Redesigning a nanobody against an actinomycete synthase

The target was 2-succinyl-6-hydroxy-2,4-cyclohexadiene-1-carboxylate synthase from Actinomycetes: MNLAYDERGKGDPVLFIAGRGGAGRTWHLHQVPALQRAGYRVITFDNRGVGATENAEGFGTEQMVADTAELIEKLGAAPAHVVGVSMGSFIAQELMLARPDLVRSAVLMATRGRHDRAREFFRTAERDLAASGVQLPPTFDAKVRMLESFSPKTLNDDVLVRDWSEMFTMWPTKQTPGLVAQSDAAPVGNRLPAYRAITAPVLVIGFADDVVLPPHLGREVADAIPNARYLEIPDTGHLGFIEKPDAVNAALLEFLAGQP

The starting nanobody, numbered sequentially along its chain, was: QVQLQESGGGLVQAGGSLRLSCAASGSDSGHLNDGWYRQAPGKQRELVAAINFDDNEKYANSVKGRFTISRDNAANTVYLQMNSLKPEDTAVYYCNVMRFLSSPSRYNYWGQGTQVTVSS

A model of the two together, with the target as the first chain:
Amino acid sequence: MNLAYDERGKGDPVLFIAGRGGAGRTWHLHQVPALQRAGYRVITFDNRGVGATENAEGFGTEQMVADTAELIEKLGAAPAHVVGVSMGSFIAQELMLARPDLVRSAVLMATRGRHDRAREFFRTAERDLAASGVQLPPTFDAKVRMLESFSPKTLNDDVLVRDWSEMFTMWPTKQTPGLVAQSDAAPVGNRLPAYRAITAPVLVIGFADDVVLPPHLGREVADAIPNARYLEIPDTGHLGFIEKPDAVNAALLEFLAGQP
Amino acid sequence: QVQLQESGGGLVQAGGSLRLSCAASGSDSGHLNDGWYRQAPGKQRELVAAINFDDNEKYANSVKGRFTISRDNAANTVYLQMNSLKPEDTAVYYCNVMRFLSSPSRYNYWGQGTQVTVSS
């Protein structure tokens, strides 16, 4: 599948994989400039289901993994460092199983290796909303996204709340077939036993206040992967790479610099 | 600190065109949202156009089809192309940039404004 992508800089390739509904350009807010300045070749892309393919349907984790592998090969970026968040971390985990030859190392932010009752319910609820065709009032949609995205410390900062509430209200969630398909694409069941076979060096980053993918689920992934480290960032919610960009960028750069 | 400088305003006949520019100092490419607002005398400031980091565009109903927002990330500049101008477009136009810096209090920046006057 021909997915939109961007490349910046020269050097060792680092591929970023966005979460559900996230555009590749999300990484350009904080991560791409930092890694480009550090001398990396930084690759971002729109997953199947966003942007030009927002109307795509009927795909799962296997197709998204294959899309990622195809992009790495097409760009001559093998083996790449891979950085994922949320759904992008699930894709990176399954990519390392399916194509270990393509991944030099990985950073997995806000991830899980199993589907617990809360995550199963949240996925079902989001899918039901999208399937209903209901459009939430923009301010209510913004409230829900803020509660999911940010730490209590950020949500008690009047300046940050003003700015984020204006931003999310201005750009409400668009319910598309691709967003529904991405919800259905997430791995179900317990994948932790399979992750013992991952051989690449891995850093798992958990965000202490993440209610969407809590840090203990990421810790389980780090425990399952033989060559993994775990780092937890305090006072940070699910969008931690945007909420605490300096801490995330420092962790990324430290980990990558340590790789042969 | 981000500083914004608007240019391109002025006097124009109805039906004419202007292109506003807003240059941001400090070469940082992390703009989350760029916008143009306007304020006519005695009126509230209103959104004219916005573009987010993902190139989604939004327009006030009064300017749809006539105005186009764009940006040049390399030049750290956002533009407003205004075509088919009407006297009711007369206002001071303000550039707004929302950026997420690590500093906790500097996320939302406003320009000083540039006057647009559309004569009959």

All structures and outcomes here come from computed predictions of the interface, and no affinity was measured.

The first mutant, G30A+N56D+S105R+R106I, was predicted to boost binding. In the binder's CDR3, positions 105 and 106 had made no lasting contact, but R105 now lay against target V159 and L160, and I106 against target D163 and W164. In CDR1, A30 packed on target H28 and L29, which glycine had only grazed, while D56 in CDR2 stayed on target W171. Binder F100 and S103 also reached target I242. Broader nonpolar contact probably helped, though no single replacement could be credited. This became the best design so far.

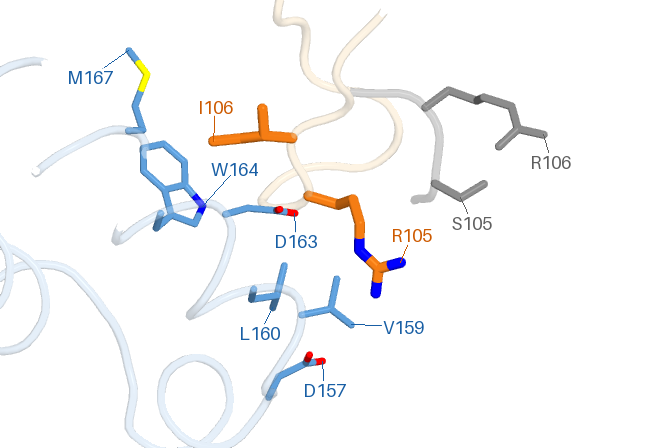
R106I and S105R near target V159, L160, D163 and W164, with the old binder laid onto the new pose, old side chains gray, new ones orange and target residues blue. These views use one predicted model apiece and draw its polar contacts as dashes; only those that persist from model to model count as bonds in the text.

F53Y, in CDR2, left predicted binding about the same. Phenylalanine had packed on target T26 and made a backbone hydrogen bond to target R25. Tyrosine gave up that bond but added target L29 and M167, perhaps an even trade. It was not kept.

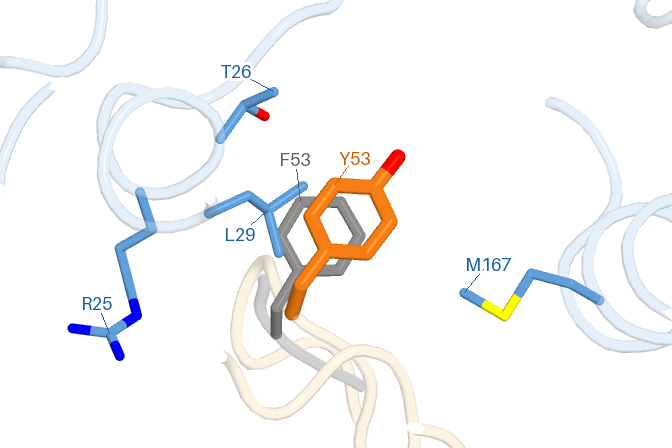
F53Y beside target R25, T26, L29 and M167.

With S103R in CDR3, the modelled interaction got weaker. Arginine kept the contacts with target H30 and P245 and added a salt bridge to target D246, but lost serine's hydrogen bond to the backbone of target I242. An exposed salt bridge competes with water and may have been a poor substitute for that short-range bond. Serine stayed.

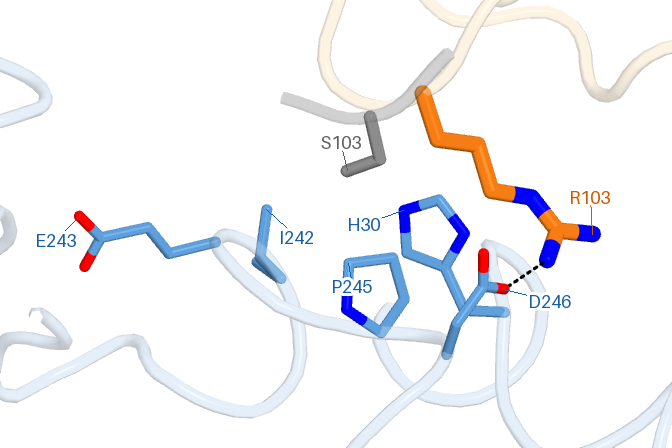
S103R among target H30, I242, P245 and D246.

N33F+F100M+R105W+I106P was much less likely to bind, by the model, and was dropped. In CDR1, F33 packed on target M167 and M170 but could not make asparagine's hydrogen bond to target W171. M100 no longer reached target L29, and binder S103 lost its bond to target I242. W105 and P106 kept their predecessors' packing partners, with W105 adding target D157. The lost hydrogen bonds may have mattered, but the blame could not be divided.

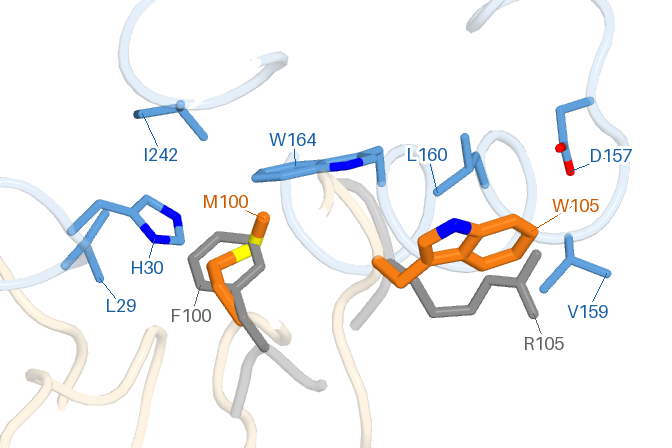
F100M and R105W with target L29, H30, V159, L160, W164 and I242.

Predicted binding was weaker for L32A+F53H+M98F+F100L. In CDR1, A32 only brushed target L29 and M167, where leucine had packed. In CDR3, L100 held on to target L29 and W164 but fell short of H30 and I242. H53 added a hydrogen bond to target T26, and F98 settled on target M167. Shrinking two hydrophobic side chains plausibly outweighed those gains, and none of the replacements was kept.

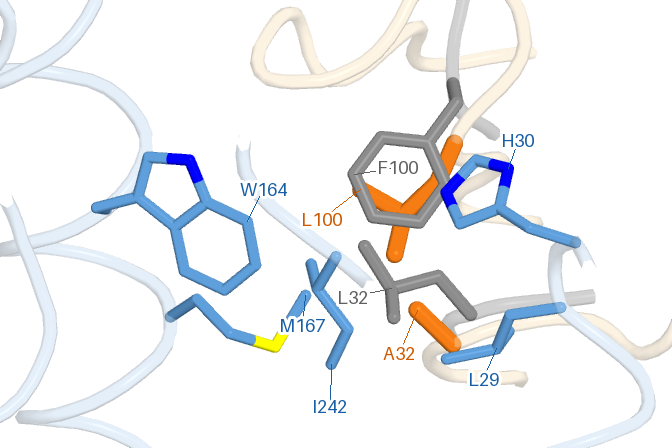
F100L and L32A facing target L29, H30, W164, M167 and I242.

A50D+F53S+D56E+P104N was predicted to diminish binding sharply. The model could not place this nanobody with confidence, so there were no new contacts to compare. Previously, binder A50 and D56 had rested on target W171, F53 on target T26, and P104 on target L160 and E243. Putting polar or charged groups in place of nonpolar ones may have been the trouble. The mutant was set aside.

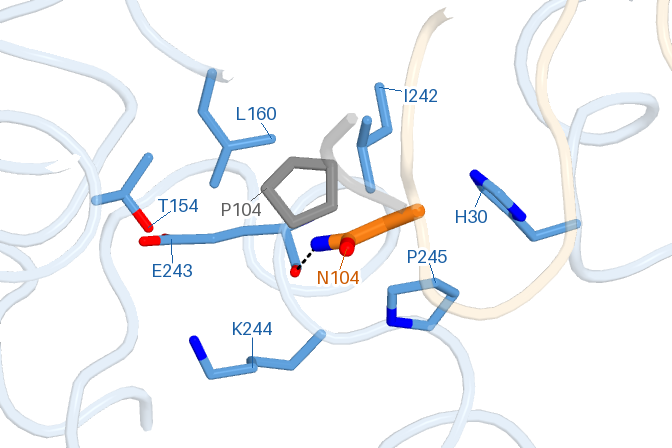
P104N near target L160, I242 and E243.

F53V made the design more likely to bind, by the model. Valine packed on target R25 and L29, in place of the ring's contact with T26 and the backbone bond to R25. Elsewhere, binder A30 reached target R25, D56 formed a salt bridge with target K174, and K58 packed on target M170. A compact hydrophobic side chain may have let the neighboring loops sit closer than an aromatic ring did. This became the best design so far.

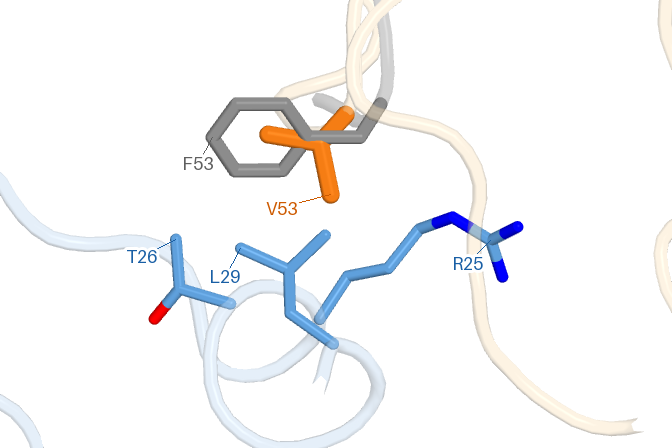
F53V next to target R25, T26 and L29.

The CDR2 replacement E57P weakened the modelled interaction. Both residues merely skimmed target W171, so their own contacts did not explain the result. However, neighboring binder D56 came off W171, A30 left target R25, and D28 lost a salt bridge to target R37. Proline restricts the backbone and may have shifted the pose. Glutamate was retained.

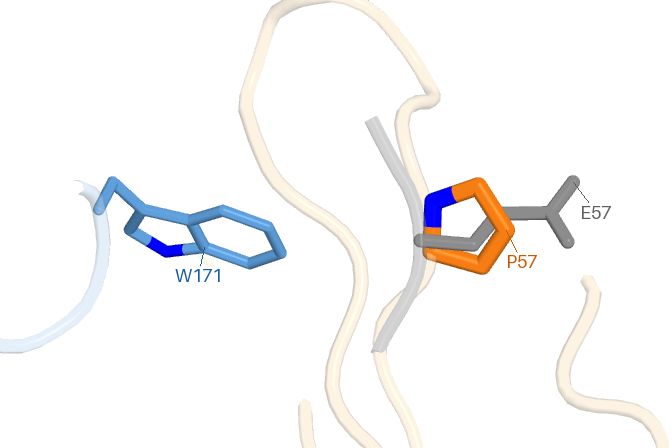
E57P beside target W171.

S29E, in CDR1, made no appreciable difference to predicted binding. Serine's hydrogen bond to the backbone of target L29 gave way to packing on target P33. Binder L47 gained contact with target M170, while binder D56 came near the like-charged target E54. Gains and losses seemed to cancel, and serine remained.

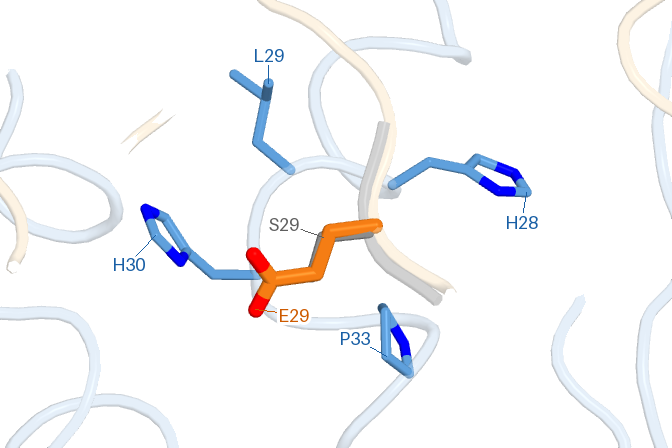
S29E with target H28, L29, H30 and P33.

For H31Y+I51M+V53G+P104V, predicted binding was far weaker. Binder positions 31 and 51 hardly met the target before or after. G53 made a backbone hydrogen bond to target R25 but had no side chain to pack on R25 and L29, while V104 kept proline's contacts and added packing on target W164. Binder A30 lost its hold on target R25 and its backbone bond with H28, and the salt bridge from binder D28 broke. Glycine was a plausible culprit, though it was not tested alone. The mutant was discarded.

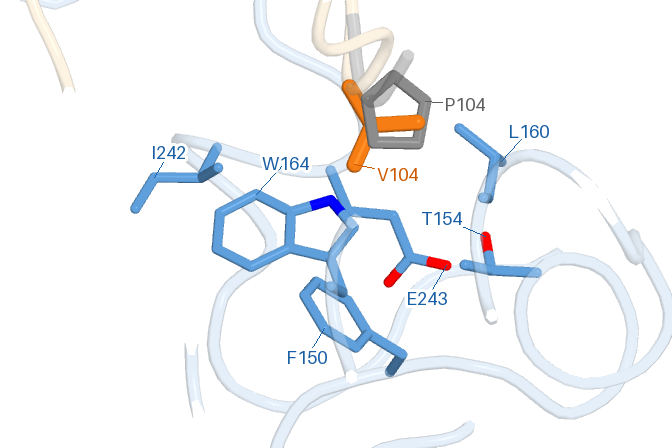
P104V among target L160, W164, I242 and E243.

L32R alone made the modelled interaction much weaker. Leucine had nestled against target L29, W164 and M167, whereas arginine found no stable partner. Nearby in CDR1, D28 lost its salt bridge and A30 its backbone bond. Burying a charge on a hydrophobic patch is costly, which probably kept arginine out and unsettled the loop. Leucine stayed.

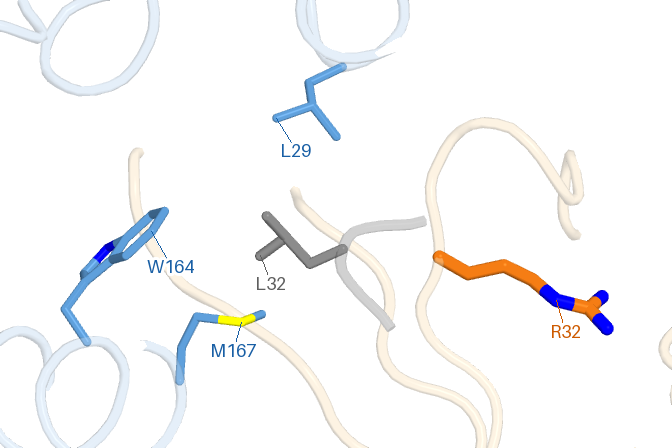
L32R facing target L29, W164 and M167.

Predicted binding held roughly steady with A50I in CDR2. Isoleucine kept alanine's contact with target W171 and extended to target M170, but binder K58 stopped packing on that methionine. One contact appeared simply to displace another, and the replacement was not adopted.

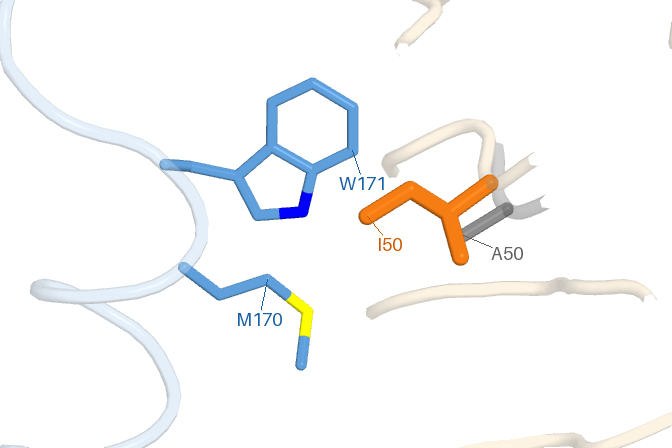
A50I against target M170 and W171.

With P104L in CDR3, predicted binding was stronger. Leucine preserved proline's packing on target L160 and E243 and the backbone hydrogen bond to target W164, and added packing on target F150, W164 and I242. Binder F100 also gained a backbone bond to target H30, and S102 a hydrogen bond to target D246. The longer side chain probably filled a hydrophobic pocket that proline only partly occupied, reaching deeper than valine had. This became the best design so far.

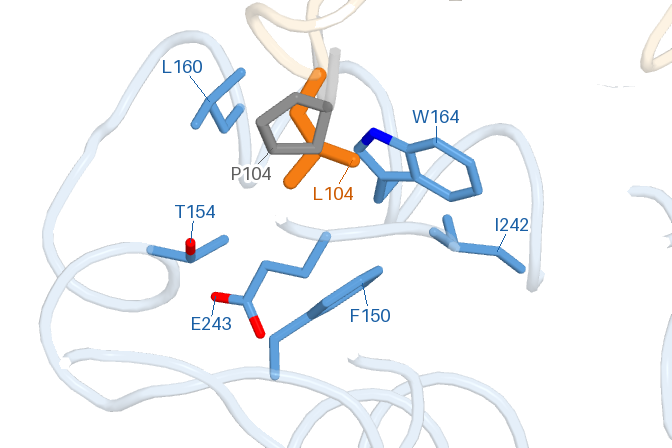
P104L surrounded by target F150, L160, W164, I242 and E243.

R99Q, also in CDR3, left the modelled interaction essentially unchanged. Neither side chain made a consistent contact with the target, which likely explained why removing the charge mattered so little. Arginine was kept.

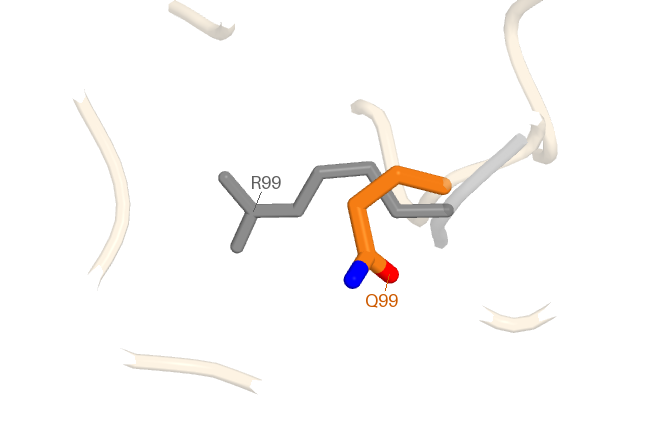
R99Q, with no target residue close enough to be drawn.

The best design overall carried G30A+F53V+N56D+P104L+S105R+R106I. It had a confidently modelled interface and was predicted to bind far more strongly than the starting nanobody.

Its sequence was: QVQLQESGGGLVQAGGSLRLSCAASGSDSAHLNDGWYRQAPGKQRELVAAINVDDDEKYANSVKGRFTISRDNAANTVYLQMNSLKPEDTAVYYCNVMRFLSSLRIYNYWGQGTQVTVSS

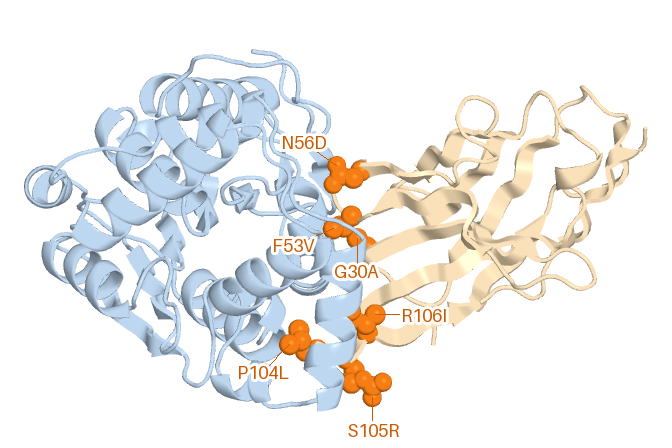
The whole final complex, with the target pale blue, the binder pale orange and side chains that differ from the start as orange spheres.

The predictions favor a binder that covers the hydrophobic surface around target W164 with well-fitted nonpolar side chains. That means leucine at binder position 32 for target L29, W164 and M167, and leucine at 104 for the pocket lined by target F150, L160 and I242. Binder F100 and I106 complete that cover, although they were only varied alongside other replacements. Against target R25 and L29, the model prefers a compact valine at binder 53 to an aromatic ring, with A30 close by.

Around this core, the favored design has polar links from binder N33 to target W171, D28 to target R37, D56 to target K174, and R105 to target D163, and it keeps a small serine at 103. The predictions argue against a charge at binder 32, arginine at 103 and proline at 57 and, less certainly, against shrinking 32 or 100 or stripping the hydrophobic side chain from 53.